# Mutating a minibinder against a Burkholderiaceae antitoxin

The target is an antitoxin from Burkholderiaceae.

Target sequence: MATIAFHPSGVAHPRQAEFAILEQLLATRVRSGADLAELASARVDVGVIDRLSERGLKSDELAFIIPRRTLSHRRQAHERLSPEESDKAIRLARIVAQASATFGDPDKAMAWLRSGLQRFGGRTSLDMASTEHGARLVEEALTQIDEGYFA

Starting binder: DAAFIRFLRRLSSVELEALAEILWRRFERAKREGDEAGERAFRKKYRITIEVFVEQQMRKQGLAAQ

Here is the predicted structure of the unmutated complex.
């Protein structure tokens, strides 16, 4: 039955809030994973770094996206992030949005993201997010917590 | 519930994390076995345990930020 499958969840669900937060962070509409891939290719504006910082992320937590010196240059030259920098920014924005939606409180989300977890060998979720595989593990952990809240 | 929360607050963050994993596995087992009462009970305890863990982390991080 395909007729209902295209409707997004119509209720105040963590996933709906997740998309809203992600769109705010990326300053663009996001309807699908394909939109995120297209956004990376089209390059994200450097303002994403500021919006992540406004959510409480520190410069050392953002450094894996783009070195400070390179960021300064891009701002002076009015340049966008490179495709690789854009992919890293999108990856972190997804995790921040997912955590914020899962916990329903930005301070709780950040506290969790900064907690060293035994499942990550003592590393924090923010540290794990610096790689594609680590970010996937963080997303899986948040999905588990989300299922326990809303299943 | 108040008694469970008081118990949890005596645990370290490592102990809370370990307990959360145990409660999650019991929740999954109850769900798989069709034990609806167990499913609800373990889900609730898991949720409370995660909330206490996060509260503990917020306190530690707030102290470090000051």

All structures and binding changes here were computed rather than measured, and reflect how a structure prediction model judged each variant's interface.

## Trp24 to Phe, Arg47 to Gln, Gln61 to Arg

The binder's Trp24 lay against the target's Gln144 and Glu147, Arg47 against Tyr149, and Gln61 hydrogen-bonded to the backbone of Ala111. Predicted binding was sharply reduced. The model found no reliable placement, leaving the cause unclear, and the starting design remained the running best.

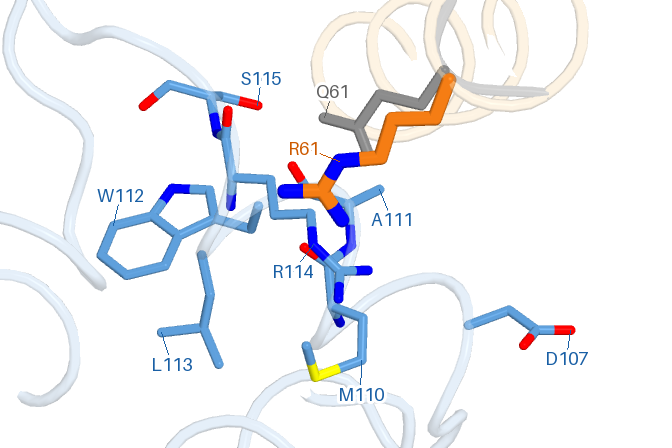
Gln61 to Arg overlaid on the earlier pose near Ala111, with the old side chain gray, the new one orange and target residues blue. In every panel, a dashed line is a polar contact in that particular model; a bond that most other predictions lack is treated as absent in the text.

## Trp24 to Leu, Ile50 to Val

Trp24, on the binder's second helix, covered target Gln144 and Glu147; Ile50, on its third, grazed Phe103, Ile145 and Tyr149. The candidate scored far below the running best, with no dependable pose. Shrinking both side chains may have removed too much nonpolar surface.

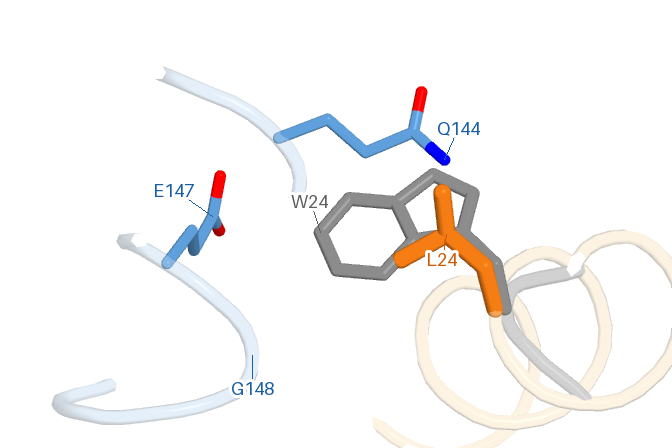
Trp24 to Leu overlaid on the earlier pose beside target Gln144 and Glu147.

## Glu17 to Phe, Ile50 to Glu

The binder's Glu17 touched the target loop at Leu117 and Gln118 and hydrogen-bonded to the backbone of Gln118 and Arg119. Ile50 bordered a hydrophobic patch. Predicted affinity fell steeply, and the pose became uncertain. Phenylalanine cannot replace those hydrogen bonds, and glutamate suits nonpolar surroundings poorly, so either could be responsible.

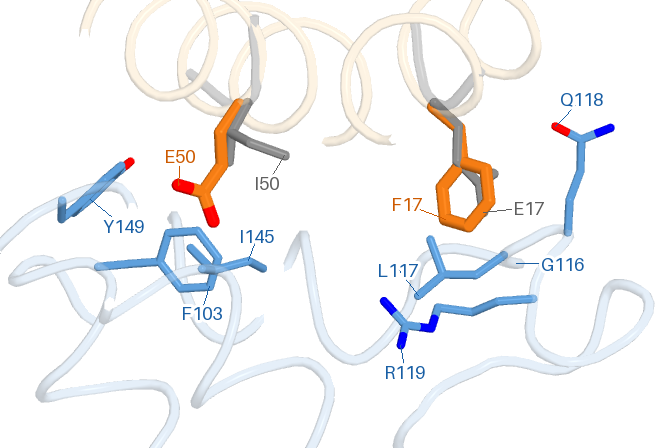
Glu17 to Phe and Ile50 to Glu overlaid on the earlier pose, with target Leu117 to Arg119, Phe103, Ile145 and Tyr149.

## Glu17 to Arg, Glu21 to Lys

Glu17 held the target loop's backbone, while the binder's Glu21 formed a salt bridge with Arg119. The pair was predicted to be strongly deleterious. No convincing complex emerged, plausibly because positive charges now faced the target's arginine.

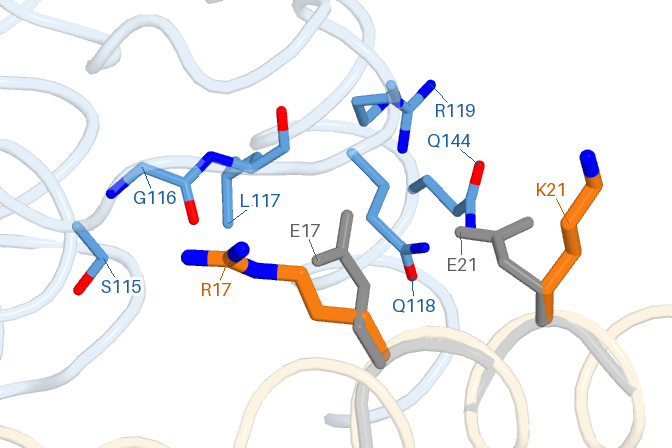
Glu17 to Arg and Glu21 to Lys overlaid on the earlier pose near target Gln118 and Arg119.

## Trp24 to Phe, Arg47 to Gln

Trp24 met target Gln144 and Glu147, and Arg47 leaned on Tyr149. Predicted binding dropped heavily, without a trustworthy pose. The first candidate's loss therefore did not require its Gln61 mutation, though these two remained entangled.

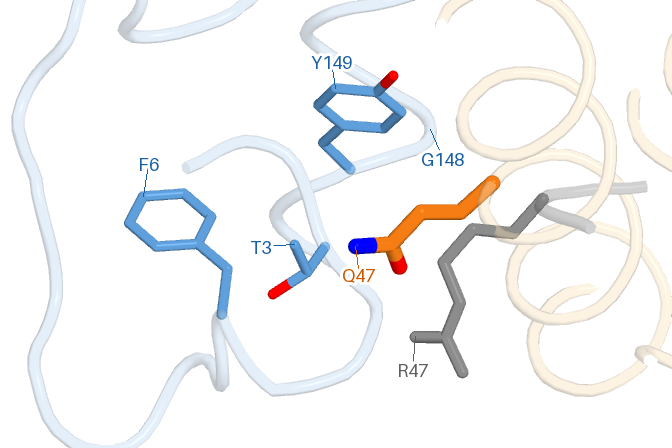
Arg47 to Gln with target Thr3, Phe6, Gly148 and Tyr149.

## Glu17 to Ser, Gln57 to Asp

Glu17 reached the backbone of target Gln118 and Arg119, and the binder's Gln57 hydrogen-bonded to Ser115. This candidate scored far below the running best and could not be placed reliably. Both replacements are shorter and may have fallen short of their partners.

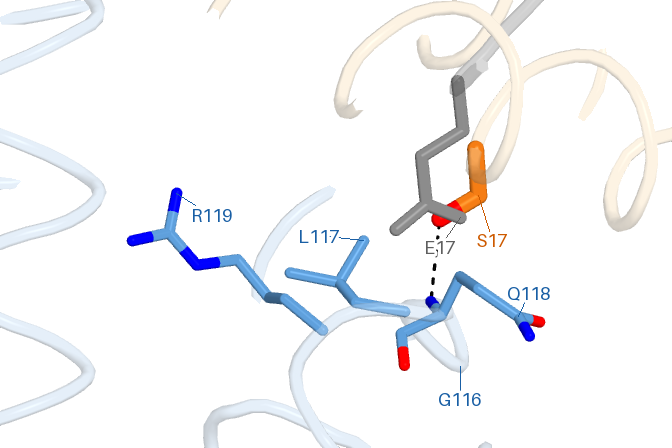
Glu17 to Ser beside the target loop from Gly116 to Arg119.

## Trp24 to Asn, Arg43 to Asn, Gln61 to Phe

The binder's Trp24 touched target Gln144 and Glu147, Arg43 lay across Gly148 and Ala151, and Gln61 bonded to Ala111's backbone. Predicted affinity fell sharply, leaving no clear pose. Lost packing and a lost hydrogen bond were both possible causes.

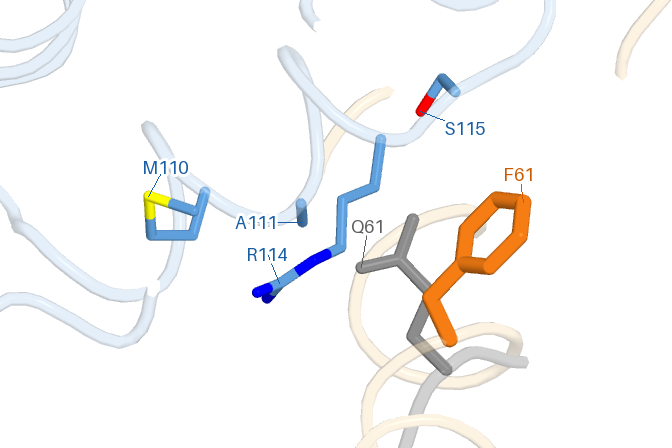
Gln61 to Phe overlaid on the earlier pose near target Ala111 and Arg114.

## Gln56 to His, Leu63 to Ile

Neither Gln56, on the binder's third helix, nor Leu63, in its tail, touched the target consistently. Predicted binding improved, making this the running best. Ile63 settled against target Asp107, and the binder's Val14 gained a backbone hydrogen bond with Gln118. His56 made no lasting contact. The tail's added packing may have helped, but neither mutation was tested alone.

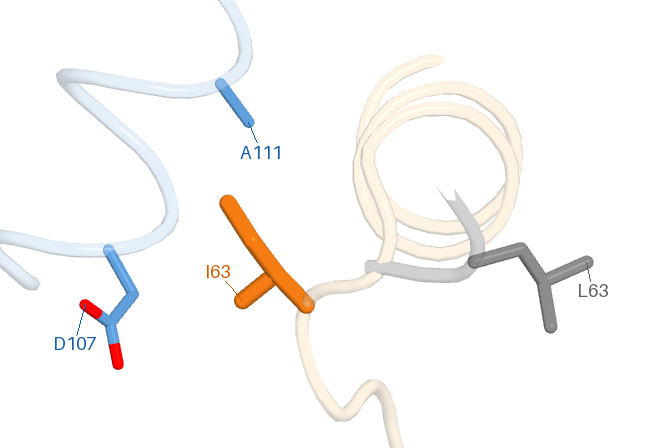
Leu63 to Ile near target Asp107 and Ala111, with the old binder overlaid on the new pose.

## Glu28 to Arg

Glu28, on the binder's second helix, had no regular target partner. Predicted affinity rose, and the mutation was carried forward. Arg28 formed a salt bridge with target Glu147, while the binder's Glu21 gained a hydrogen bond to Gln144. The charge reversal probably turned a nearby repulsion into an attraction.

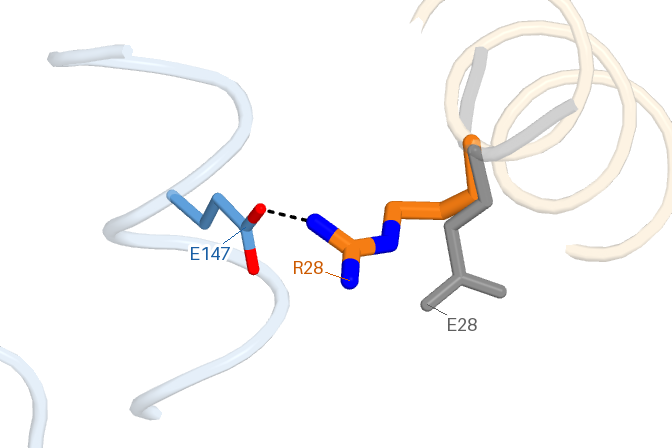
Glu28 to Arg with target Glu147.

## Tyr46 to Asp

Tyr46, on the binder's third helix, rested against target Ile145 and Gly148. The mutation was predicted to be strongly deleterious and was dropped. Asp46 only brushed Gly148, the binder shifted, and contacts elsewhere disappeared, including its Lys31 salt bridge to Glu147. Glycine leaves a flat spot on a helix, which a broad ring probably covers better than a small charged group.

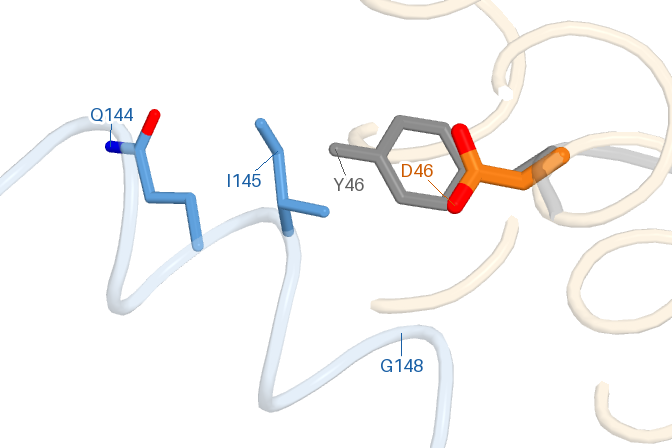
Tyr46 to Asp with target Gln144, Ile145 and Gly148.

## Arg43 to Tyr, Tyr46 to Leu, Arg47 to Glu

These binder residues lined the target's C-terminal end: Arg43 touched Gly148 and Ala151 and bonded to Tyr149's backbone, Tyr46 covered Ile145 and Gly148, and Arg47 met Tyr149. The candidate scored far below the running best, with no credible pose. Removing a ring and two positive charges together obscured which mattered.

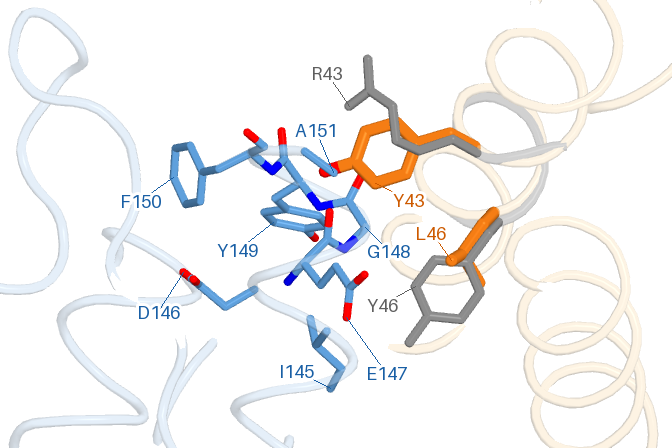
Arg43 to Tyr and Tyr46 to Leu overlaid on the earlier pose along target Ile145 to Ala151.

## Tyr46 to Ile, Arg47 to Gln

Tyr46 sat against target Ile145 and Gly148, and Arg47 against Tyr149. Predicted binding was greatly reduced. Both replacements only skimmed the target, and the binder's Arg28 and Lys31 lost their salt bridges to Glu147. Smaller side chains apparently loosened this end of the interface.

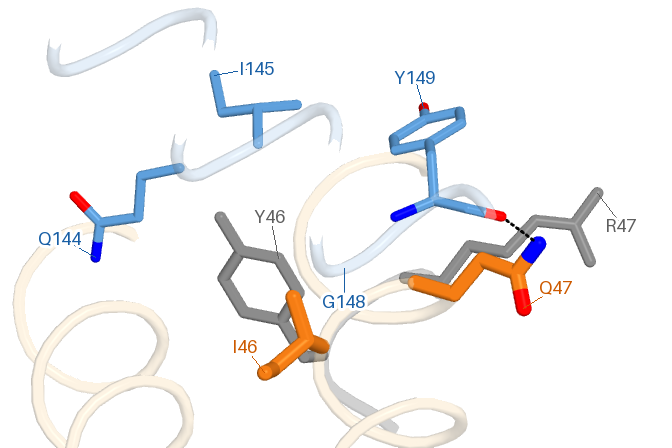
Tyr46 to Ile and Arg47 to Gln with target Ile145, Gly148 and Tyr149.

## Arg28 to Tyr, Glu51 to Leu, Gln57 to Gly

The binder's Arg28 paired with target Glu147, Glu51 grazed Tyr149, and Gln57 hydrogen-bonded to Ser115. Predicted affinity fell, so the running best stood. Leu51 nestled against Tyr149 and new contacts appeared elsewhere, but Tyr28 and Gly57 hardly reached their partners. The lost polar interactions, or glycine's poor helix propensity, may have outweighed those gains.

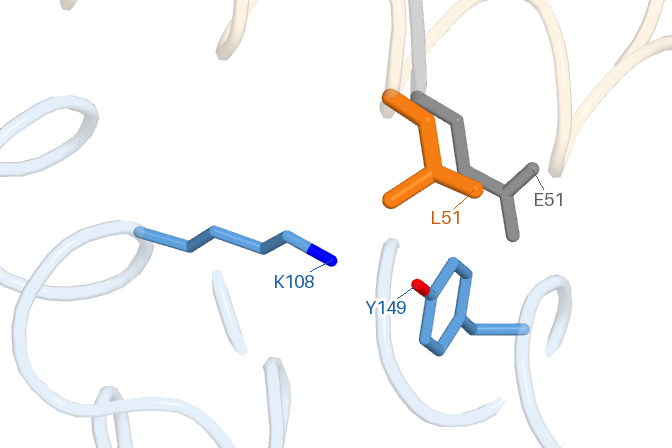
Glu51 to Leu with target Lys108 and Tyr149.

## Glu21 to Gln, Trp24 to Tyr, Val54 to Tyr

The binder's Glu21 engaged target Arg119 and Gln144, Trp24 touched Gln144, and Val54 fitted among Phe103, Lys108 and Trp112. The set was predicted to be strongly deleterious, and no reliable pose formed. Tyrosine may have overfilled valine's niche, though neutralizing Glu21 also ruled out its salt bridge.

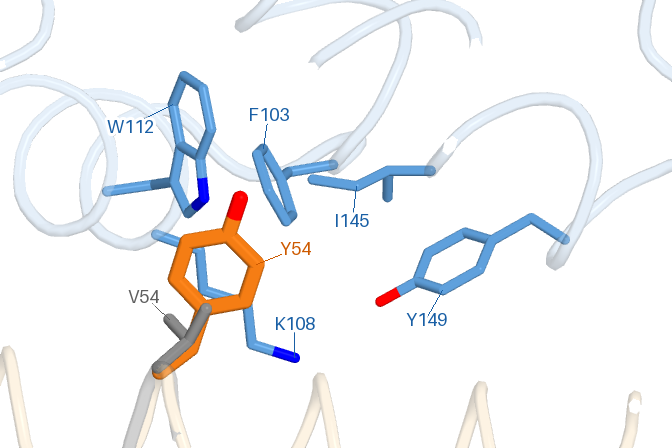
Val54 to Tyr overlaid on the earlier pose among target Phe103, Lys108 and Trp112.

## Arg43 to Trp

Arg43 spanned target Gly148 and Ala151 and hydrogen-bonded to Tyr149's backbone. Predicted affinity fell steeply. Trp43 found no stable partner, the binder moved, and its Glu21 lost both Arg119 and Gln144. The bulky, rigid ring may not have fitted where a flexible chain had.

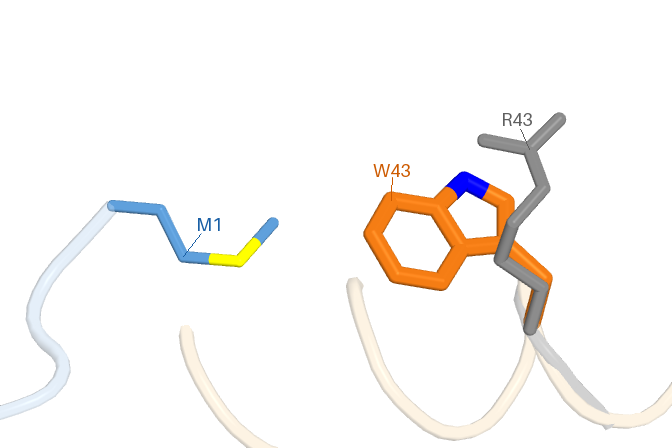
Arg43 to Trp with target Met1, the old binder overlaid on the new pose.

## Glu17 to Asp, Arg43 to Glu

Glu17 bonded to the backbone of target Gln118 and Arg119, and Arg43 to that of Tyr149. The candidate scored far below the running best, with its placement unresolved. Aspartate keeps the charge but may lack the reach, while Glu43 could be repelled by the target's acidic C-terminal end.

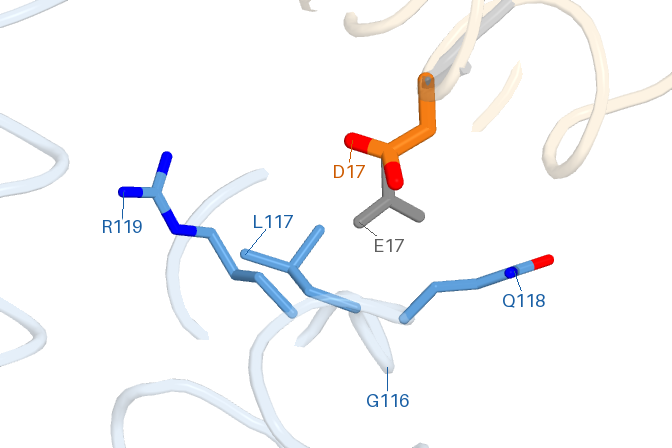
Glu17 to Asp overlaid on the earlier pose beside target Gly116 to Arg119.

## Trp24 to Phe, Lys44 to Arg, Ala65 to Val

Trp24 touched target Gln144, while the binder's Lys44 and Ala65 had no consistent contacts. Predicted binding improved, and all three joined the running best. Phe24 met both Gln144 and Glu147, although the binder lost its Lys31 salt bridge and its Ile50 contact with Ile145. Arg44 and Val65 stayed clear of the target. The smaller ring may fit better, but was not isolated. Its tolerance here cast suspicion on Arg47 to Gln in the earlier losses, albeit in a different background.

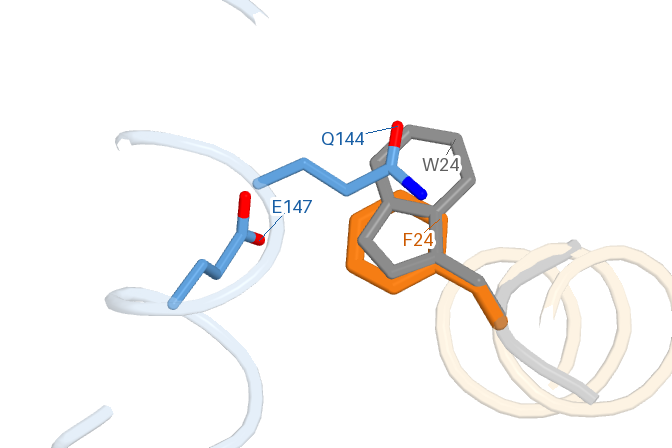
Trp24 to Phe with target Gln144 and Glu147.

## Val14 to His, Arg43 to Ser, Gln57 to His

The binder's Val14 touched target Gln118, Arg43 covered Gly148 and Ala151, and Gln57 hydrogen-bonded to Ser115. Predicted binding was essentially unchanged, and the running best stayed. Both histidines kept their neighbors, though the Ser115 hydrogen bond vanished. Ser43 bonded to Gly148's backbone, and the binder's Phe24 and Phe27 gained contacts nearby, perhaps compensating for the missing arginine.

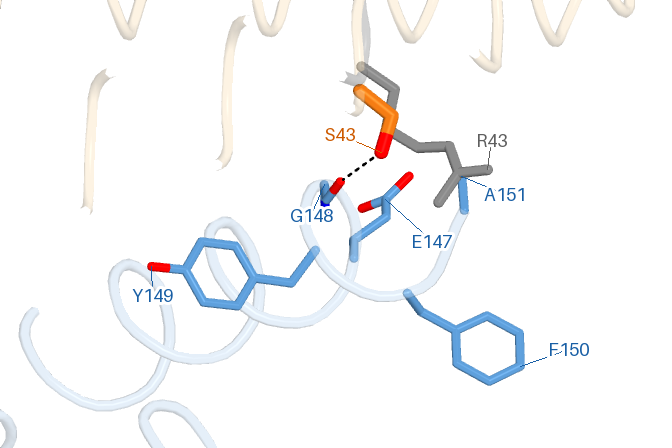
Arg43 to Ser along target Glu147 to Ala151.

## Phe24 to Met, Tyr46 to Phe

Phe24 lay against target Gln144 and Glu147, and Tyr46 against Ile145 and Gly148. The pair scored far below the running best. Met24 lost Glu147, Phe46 lost Gly148, and the binder's Ile50 traded Tyr149 for Phe103 and Ile145. Either the ring at 24 or the hydroxyl at 46 may have helped seat the binder, but these modest contact changes did not explain so large a drop.

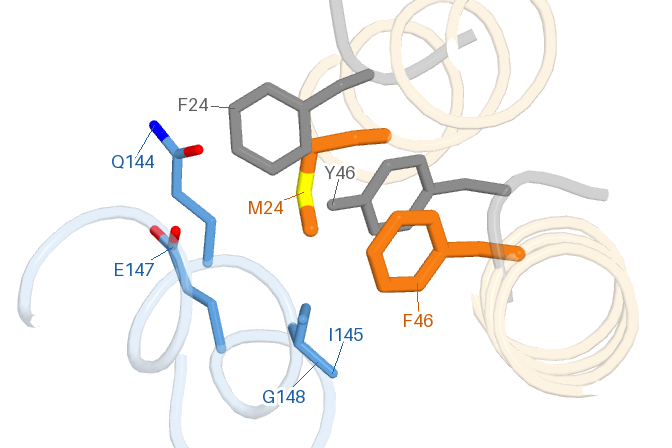
Phe24 to Met and Tyr46 to Phe with target Gln144, Ile145, Glu147 and Gly148.

## The best design and what this target wants

The best design carried Trp24 to Phe, Glu28 to Arg, Lys44 to Arg, Gln56 to His, Leu63 to Ile and Ala65 to Val. It scored far above the start, with a confidently predicted interface.

Final binder: DAAFIRFLRRLSSVELEALAEILFRRFRRAKREGDEAGERAFRRKYRITIEVFVEHQMRKQGIAVQ

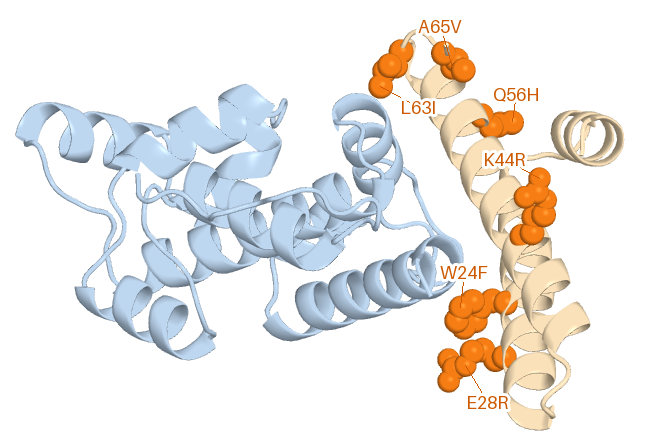
The final complex, with the target pale blue, the binder pale orange and side chains that differ from the start as orange spheres.

Along the binder's second helix, the predictions favor Glu17 against the target's Gln118 and Arg119 backbone, Glu21 opposite Arg119, and an aromatic ring at 24 over Gln144. Arg28 opposite Glu147 was the only gain traced to a single mutation.

Along the third helix, they favor Tyr46 over target Ile145 and Gly148, and Arg47 against Tyr149. Every candidate altering 17, 46 or 47 scored far lower, although only Tyr46 to Asp was tested alone. The binder's Ile50, Phe53, Val54 and Met58 supplied nonpolar packing across the target's Tyr149, Trp112, Phe103 and Ala111. Gln57 and Gln61 added hydrogen bonds, and Ile63 reached Asp107. Positions 14, 43 and 57 showed some latitude when changed together.

The predictions argue most directly against aspartate at 46 and tryptophan at 43. Combined mutations also suggest avoiding positive charges facing Arg119, shorter side chains at 17 or 47, acid at 50 and extra bulk at 54.